# An antibody Fv against a LytTR-type protein, mutation by mutation

Our target was an HTH LytTR-type domain-containing protein from Flavobacteriaceae, possibly just one domain of it. The site on it combined exposed strands, an acidic loop and neighbouring helices.

Here is the target: MTISGKNKSETLKIFESDFVFAKAQQNYVDVYYKTEIGIEQKTFRNTLSNIMKQLPKAWQVHRSYLVNLDYLTSLEGNARKRFMRISETEETIPISQVYYEALHKRLSN

And here is the starting antibody Fv: VH: QVQLQESGAELVRPGASVKLSCKASGYTSIYYLMNWVKQRPGQGLEWIGNIWVNDRETNYNQKFKDKATLTVDKSSNTAYIQLSSPTSEDSAVYYCTRIYRTKSYWGQGTTLTVSA VL: DIQLTQSPALMSASPGEKVTMTCSASSSVHLFYWYQQKPRSSPKPWIYLASKLASGVPARFSGSGSGTSYSLTISSMEAEDAATYYCQQLFNSRITFGGGTKLELK

In silico complex, binder last:
Amino acid sequence: MTISGKNKSETLKIFESDFVFAKAQQNYVDVYYKTEIGIEQKTFRNTLSNIMKQLPKAWQVHRSYLVNLDYLTSLEGNARKRFMRISETEETIPISQVYYEALHKRLSN
Amino acid sequence: QVQLQESGAELVRPGASVKLSCKASGYTSIYYLMNWVKQRPGQGLEWIGNIWVNDRETNYNQKFKDKATLTVDKSSNTAYIQLSSPTSEDSAVYYCTRIYRTKSYWGQGTTLTVSA
Amino acid sequence: DIQLTQSPALMSASPGEKVTMTCSASSSVHLFYWYQQKPRSSPKPWIYLASKLASGVPARFSGSGSGTSYSLTISSMEAEDAATYYCQQLFNSRITFGGGTKLELK
Repeated sequence: MTISGKNKSETLKIFESDFVFAKAQQNYVDVYYKTEIGIEQKTFRNTLSNIMKQLPKAWQVHRSYLVNLDYLTSLEGNARKRFMRISETEETIPISQVYYEALHKRLSN
Repeated sequence: QVQLQESGAELVRPGASVKLSCKASGYTSIYYLMNWVKQRPGQGLEWIGNIWVNDRETNYNQKFKDKATLTVDKSSNTAYIQLSSPTSEDSAVYYCTRIYRTKSYWGQGTTLTVSA
Repeated sequence: DIQLTQSPALMSASPGEKVTMTCSASSSVHLFYWYQQKPRSSPKPWIYLASKLASGVPARFSGSGSGTSYSLTISSMEAEDAATYYCQQLFNSRITFGGGTKLELK
């Protein structure tokens, strides 16, 4: 699959299974993906919503985070602070209340 | 593909400390959770504890906190369980396992026998 | 420290019978699994996320439940289904197993 920013010179070709998670900062999205040597990151000038449309395995769990749930290892926390730990990264992924119920239903199906 | 290879069967005398290993192969990342599970003959599965390989953060079942010590060697991607002061109650099969949302990987099991 | 209670501990079924076993949790769980184990073998992943069959599991198996109450059903018992079944949950990096349900062929 191919992921592009608003600037078409910013492109990335990866397999769907190589996508791990994405993180938005202001006007940029950092996309984390597997390579032969480990996890790597590419930054795109784009919105999280537009990046998500290009990522078939992306699941939104926070206003600023997309995750590939195939890497999900553990759900953590309590009603005040929910997050997940995934494989391939030391990063913890926050889960906001708005997305938690949809995530729970997705994990039950 | 990920494979978990456990060390071979062990026969030990009571009180002789023993260390079992679980090597992850086909996978170079250290960002995962390794679990250890005990099963005595004819009995159920008991979770001993686990270790996050990258930062060595451990979680123990309280029953095993004074019995088991979990460690890792990141360079060889190998997890270890050390059993202190073994008794006949420690005679069991010990599994290592990695569990994800839609996948799990289990070692073949290591039989530990603590002689009388 | 979520406890899982499986019921019954032991049951028998004749070929063709419908089998249902249960697992109840002391509090709500989210990542919930079933394993099948036969003598002298490691546990095999059987049902993940309460309801999704693992690869190679016959369609006669199904799982259901949410929150604190879960079940595994075999629509029509076959001889090869005789085994011990364990439920398992994972939350806050901690795992709990149920005590097991031993299913015997009658």

Binder residues carry HC or LC, for heavy or light chain, and all others belong to the target. Numbering runs sequentially along each chain, following no antibody scheme. Every structure and binding effect here was computed, not measured. A script made each variant from the best design so far, which I'll call the working design.

## The light-chain loops and the heavy-chain aromatics

Let's begin with LC His30→Leu/LC Asn92→Arg. The histidine lay against target Leu75 and His104 and hydrogen-bonded to Tyr100 and His104. The asparagine paired backbones with Leu75 and bonded to the backbone of Gly77. In terms of predicted binding, this was a large step backward from the start. No reliable binding pose emerged, so I can only suggest that lost hydrogen bonds or arginine's bulk mattered.

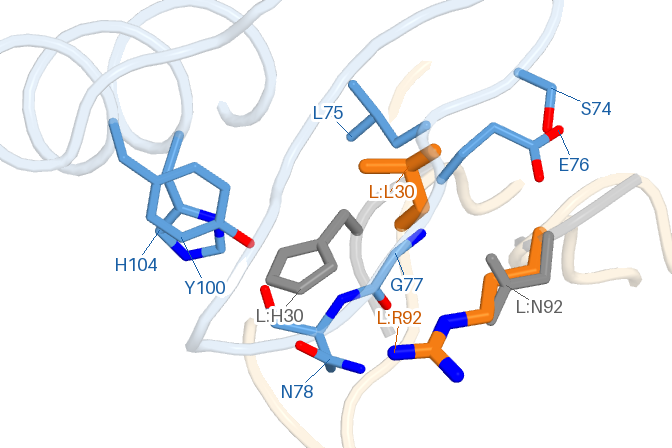
LC His30→Leu/LC Asn92→Arg laid onto the earlier pose near target Leu75, Gly77, Tyr100 and His104, with old side chains gray, new ones orange and target residues blue. Only one of the repeated predictions is pictured each time, with dashes for its possible hydrogen bonds; only those that persist from model to model count as bonds in the text.

Next came HC Tyr27→Val/LC Phe91→Trp. The tyrosine touched and hydrogen-bonded to target Glu88, while the phenylalanine rested on Leu75. The pair rendered the modelled binder far less sticky, and its position on the target became uncertain. Valine lacks tyrosine's reach and hydroxyl, and tryptophan may have crowded the strand; either could have been responsible.

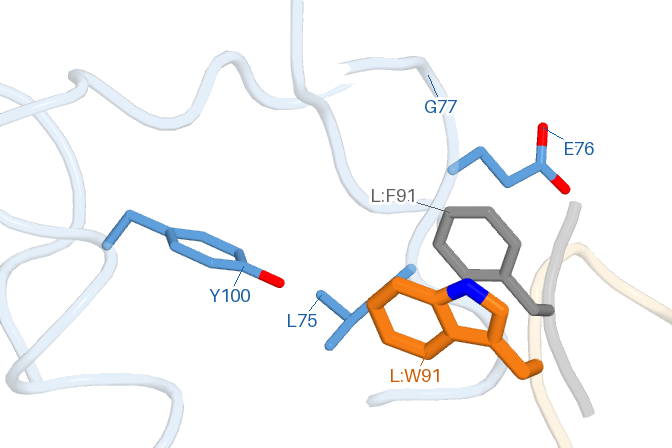
LC Phe91→Trp beside target Leu75, Glu76, Gly77 and Tyr100.

In HC Trp52→Tyr/LC Ser51→Ile, the original tryptophan lay across target Thr73 and Arg85, and the serine just grazed Ser108 and Asn109. Relative to the working design, this variant was predicted to bind much worse. It gave no dependable contacts to inspect. Perhaps the smaller ring covered Arg85 less well, or isoleucine suited that polar edge poorly.

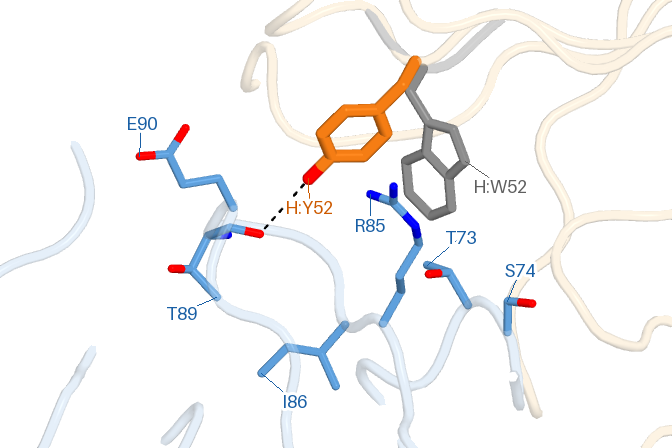
HC Trp52→Tyr beside target Thr73 and Arg85.

Now consider HC Tyr31→Asn/LC Asn92→Thr. The tyrosine paired backbones with target Glu88 and leaned on Glu88, Thr89 and Glu90, while LC Asn92 held the backbone at Leu75 and Gly77. This variant bound far worse, by the prediction, and had no trustworthy pose. Threonine, which branches close to the main chain, may have disturbed the strand pairing, though the heavy-chain mutation could also have contributed.

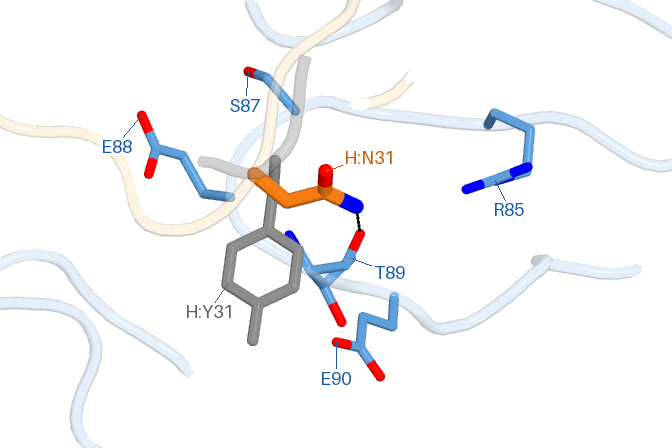
HC Tyr31→Asn beside target Glu88, Thr89 and Glu90.

LC Ser51→Arg/LC Ser93→Pro replaced the serine near the target's tail and another whose backbone bonded to target Ser74 and Glu76, with its hydroxyl also reaching Glu76. What happened to computed binding was that it fell steeply. The complex was too uncertain to interpret, but proline has neither a backbone NH nor a hydroxyl, so it plausibly broke that network. The starting sequence remained the working design.

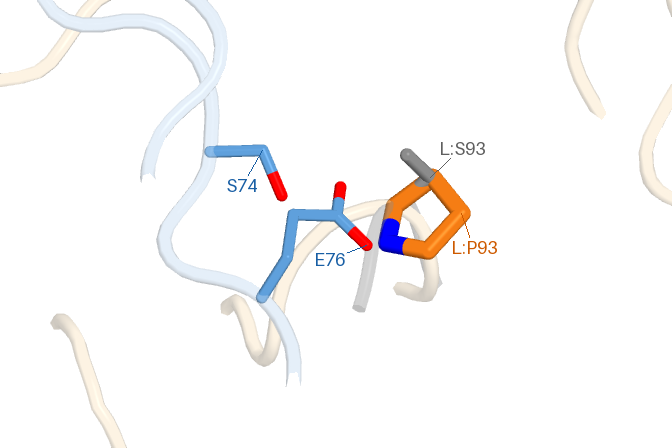
LC Ser93→Pro laid onto the earlier pose beside target Ser74 and Glu76.

## Around His104 and the acidic loop

Take HC Tyr31→Ser/LC His30→Ile. Recall that the tyrosine lay along the target's Glu88 loop, and the histidine sat among Leu75, Tyr100 and His104. For this variant, the modelled interface bound better, and both mutations entered the working design.

HC Ser31 kept the backbone pairing with Glu88 and added a hydrogen bond to the backbone of Thr89. Its neighbour, HC Ile30, now touched Ile39 and Glu88 and bonded to Glu88 through its backbone. LC Ile30 gave up histidine's hydrogen bonds but nestled against Leu75, His104 and Leu107. Possibly serine let the heavy-chain loop settle closer while isoleucine suited a largely nonpolar patch. Notice that similar residues, asparagine and leucine, had fared badly at these positions, but each had come with a mutation of LC Asn92.

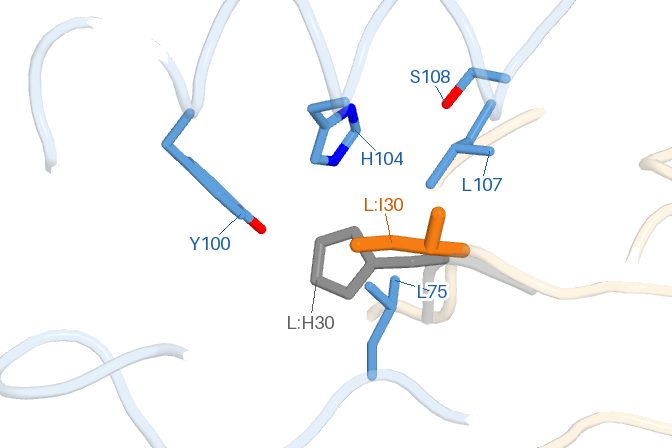
LC His30→Ile beside target Leu75, Tyr100, His104 and Leu107.

On that background came HC Tyr27→Trp/LC Ser93→Tyr. HC Tyr27 by now touched and hydrogen-bonded to target Lys34, and the serine still held Ser74 and Glu76. For predicted binding, this was a major step backward. With no credible pose to go on, my guess is that at least one of the larger side chains did not fit.

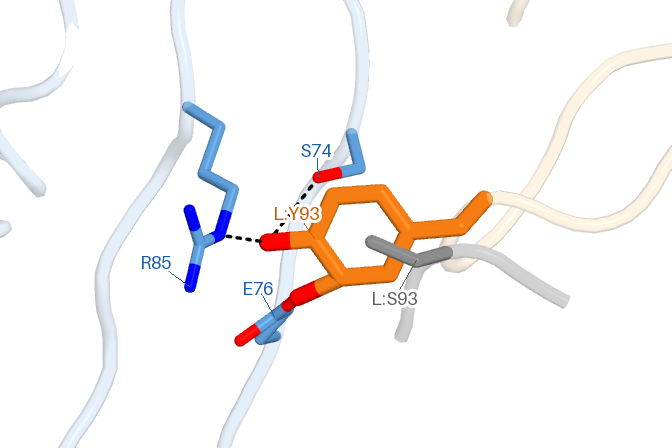
LC Ser93→Tyr beside target Ser74, Glu76 and Arg85.

HC Asn54→Ser/LC Leu90→Ile changed an asparagine that contacted and hydrogen-bonded to target Glu90, and a leucine resting on Ser74. These mutations made the binder stickier in the calculation, and both were carried forward.

HC Ser54 still touched Glu90, without the hydrogen bond, and LC Ile90 stayed on Ser74. The gains lay nearby, where LC Leu31 now met Ser74 and the backbone of LC Asn92 bonded to it. That suggests a snugger fit along the strand, although neither mutation was tested alone.

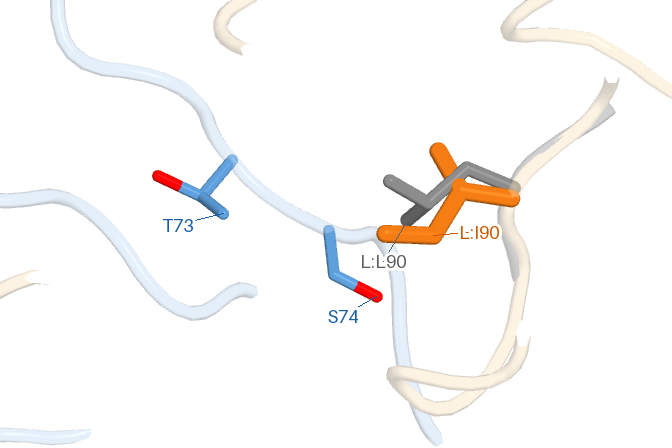
LC Leu90→Ile beside target Thr73 and Ser74.

## The Ser74 strand and its flanks

With HC Ile30→Arg/LC Ser93→Leu, we changed the isoleucine lying on target Ile39 and Glu88 and the serine bonded to Ser74 and Glu76. Relative to the working design, the pair was expected to bind worse.

The arginine traded isoleucine's packing for a hydrogen bond to the backbone of Ile37. The leucine kept the backbone bond to Ser74 and touched Arg85, but no longer bonded to Glu76. Elsewhere, HC Asp55 lost its salt bridge to Arg85. Those losses apparently outweighed a new contact between HC Trp52 and Ile86 and a hydrogen bond from HC Ser54 to Glu90.

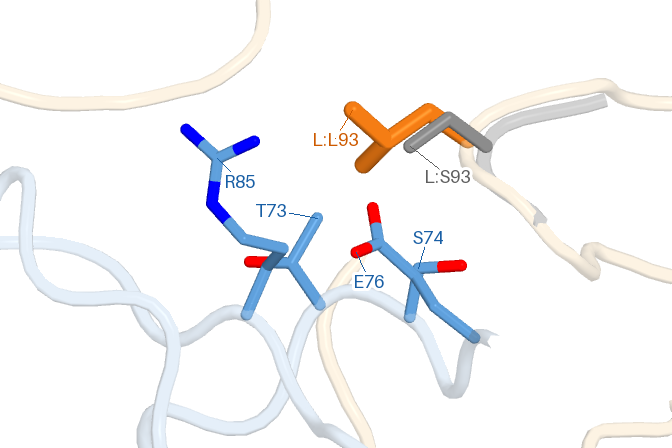
LC Ser93→Leu beside target Ser74, Glu76 and Arg85.

HC Arg101→Lys/LC Ser93→Asn altered that same serine along with the third heavy-chain loop. The arginine lay against target Leu69, Leu72 and Leu107, bonded to the backbones of Leu69 and Leu72, and formed a salt bridge with Asp70, all close to the like-charged Arg106. This variant bound much worse in the prediction, which could not place it with confidence. Lysine keeps the charge but lacks arginine's flat end group, which may have mattered for packing.

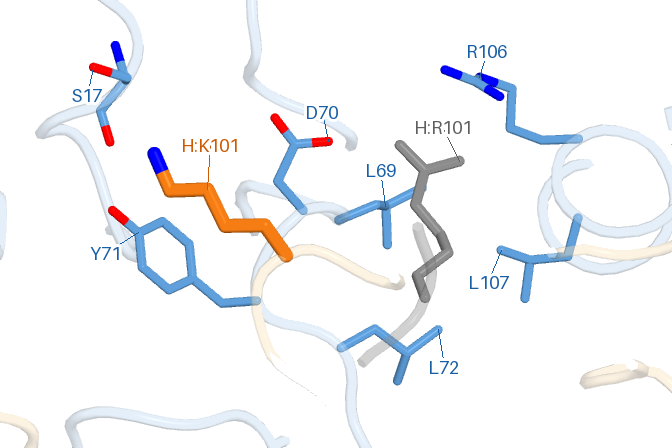
HC Arg101→Lys laid onto the earlier pose near target Leu69, Asp70, Leu72, Arg106 and Leu107.

Then came HC Leu33→Ile/LC Ser51→Asn. The leucine sat on target Thr73, and the serine only brushed Asn109. What happened to predicted binding was that it went down. Yet isoleucine still met Thr73, and asparagine gained a hydrogen bond to the backbone of Asn109. The contacts did not explain this result.

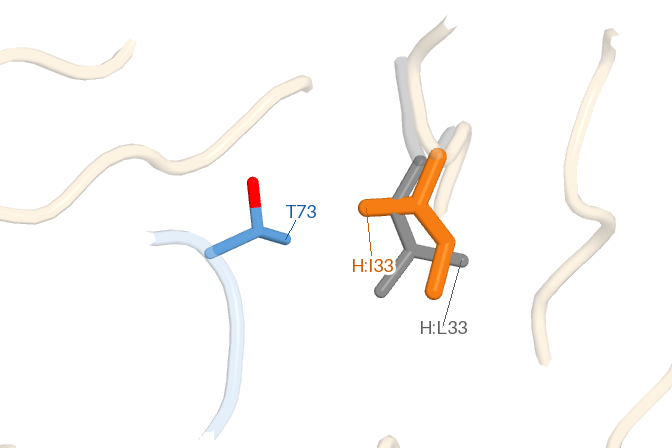
HC Leu33→Ile beside target Thr73.

## The leucine patch and its polar borders

LC Ile30→Ala/LC Leu31→Asp changed adjacent residues. The isoleucine covered target Leu75, His104 and Leu107, and the leucine covered Leu72, Ser74 and Leu75. For this variant, the computed interface bound far worse, with no convincing arrangement of the partners. Alanine probably left a gap, and aspartate would have had to shed water to sit against leucines that offer its charge nothing in return.

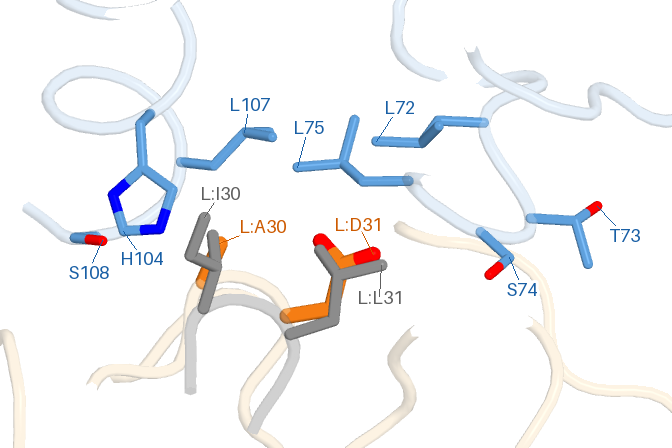
LC Ile30→Ala/LC Leu31→Asp beside target Leu72, Ser74, Leu75, His104 and Leu107.

In LC Leu49→Asn/LC Ser93→Asn, the outgoing leucine only skimmed target Leu107, while the serine held Ser74 and Glu76. In terms of modelled binding, this was a step backward. LC Asn49 still skimmed Leu107. LC Asn93 kept the backbone bond to Ser74 and a side-chain bond to Glu76, but its backbone let go of Glu76. That loss may have mattered, which would fit the poor showing of the other variants that replaced this serine.

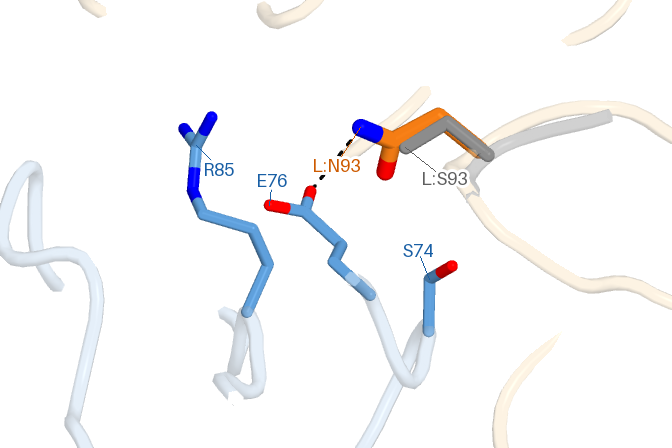
LC Ser93→Asn beside target Ser74, Glu76 and Arg85.

HC Asp55→Glu/LC Asn92→Ile replaced an aspartate salt-bridged to target Arg85 and the asparagine bonded to Ser74, Leu75 and Gly77. Together they left the binder less sticky in the prediction.

Glutamate kept the salt bridge but pressed close to the negatively charged Glu90. Isoleucine preserved the bonds made through its backbone and touched Glu76, but lost the bond to Gly77. Meanwhile HC Ser54 gained a hydrogen bond to Glu90, and HC Arg101 lost its bond to Leu69. Charge repulsion and the missing asparagine amide were both plausible costs.

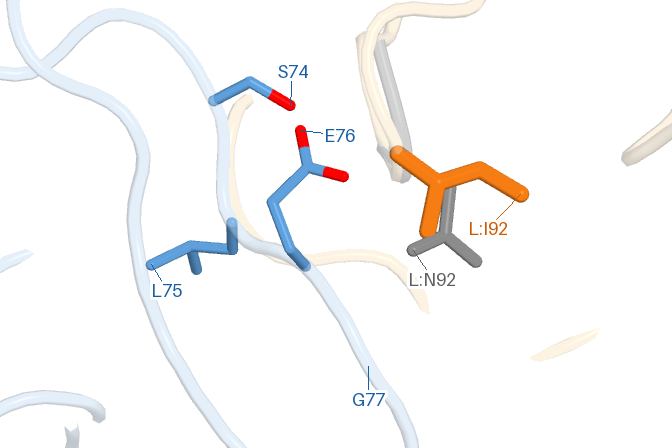
LC Asn92→Ile beside target Ser74, Leu75, Glu76 and Gly77.

Now take HC Arg101→Tyr/HC Thr102→Leu. The arginine, you'll remember, lay on target Leu69, Leu72 and Leu107, paired with Asp70 and sat near Arg106. The threonine scarcely reached Asp70. Relative to the working design, this variant was predicted to bind better, and it took that design's place.

Tyrosine kept the leucine contacts and the backbone pairing with Leu72. It gave up the salt bridge and the bond to Leu69, but hydrogen-bonded to Arg106. HC Leu102 made no lasting contact, while LC Leu49 settled onto Leu107. A neutral, flat ring may have preserved the packing while relieving repulsion, which lysine could not have done, though HC Leu102 might have helped indirectly.

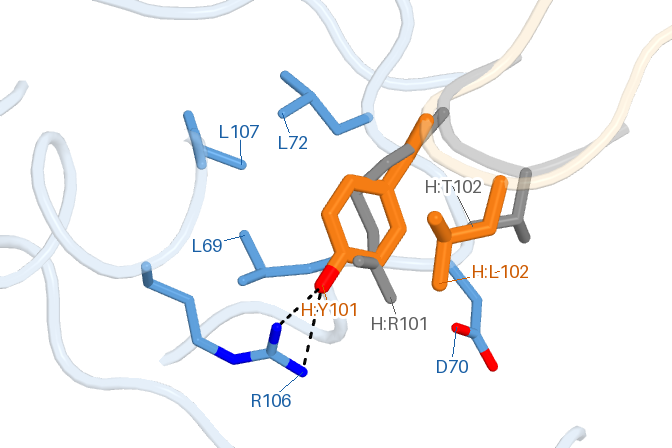
HC Arg101→Tyr/HC Thr102→Leu beside target Leu69, Asp70, Leu72, Arg106 and Leu107.

## The whole interface

That last variant was the best overall, carrying HC Tyr31→Ser/HC Asn54→Ser/HC Arg101→Tyr/HC Thr102→Leu and LC His30→Ile/LC Leu90→Ile. It had a confidently modelled interface and was predicted to bind far better than the start.

Here is its sequence: VH: QVQLQESGAELVRPGASVKLSCKASGYTSISYLMNWVKQRPGQGLEWIGNIWVSDRETNYNQKFKDKATLTVDKSSNTAYIQLSSPTSEDSAVYYCTRIYYLKSYWGQGTTLTVSA VL: DIQLTQSPALMSASPGEKVTMTCSASSSVILFYWYQQKPRSSPKPWIYLASKLASGVPARFSGSGSGTSYSLTISSMEAEDAATYYCQQIFNSRITFGGGTKLELK

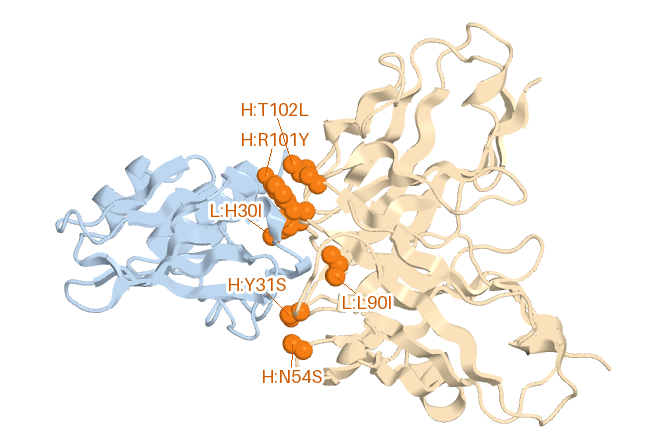
The whole final complex, with the target pale blue, the binder pale orange and side chains that differ from the start as orange spheres.

So what does this target want? Mutations always came in pairs, so the preferences at single positions are inferences. Along the target strand from Ser74 toward Gly77, the predictions favored backbone hydrogen bonding supported by the small polar side chains of LC Asn92 and LC Ser93. Over the target's leucines, they favored nonpolar cover from LC Ile30, LC Leu31 and LC Phe91, with the neutral aromatic HC Tyr101 beside Arg106.

Around Arg85, the favored design kept the broad ring of HC Trp52 and the negative charges of HC Asp55 and HC Glu57. At the acidic loop, it used small hydroxyl residues, HC Ser29, HC Ser31 and HC Ser54, while HC Ile30 and HC Tyr27 reached Ile39 and Lys34.

The predictions argued against proline or added bulk at LC position 93, losing the amide at LC position 92, and shrinking or charging the side chains over the leucines. They also leaned against placing like charges beside target Arg106 or Glu90, even when a salt bridge came with them.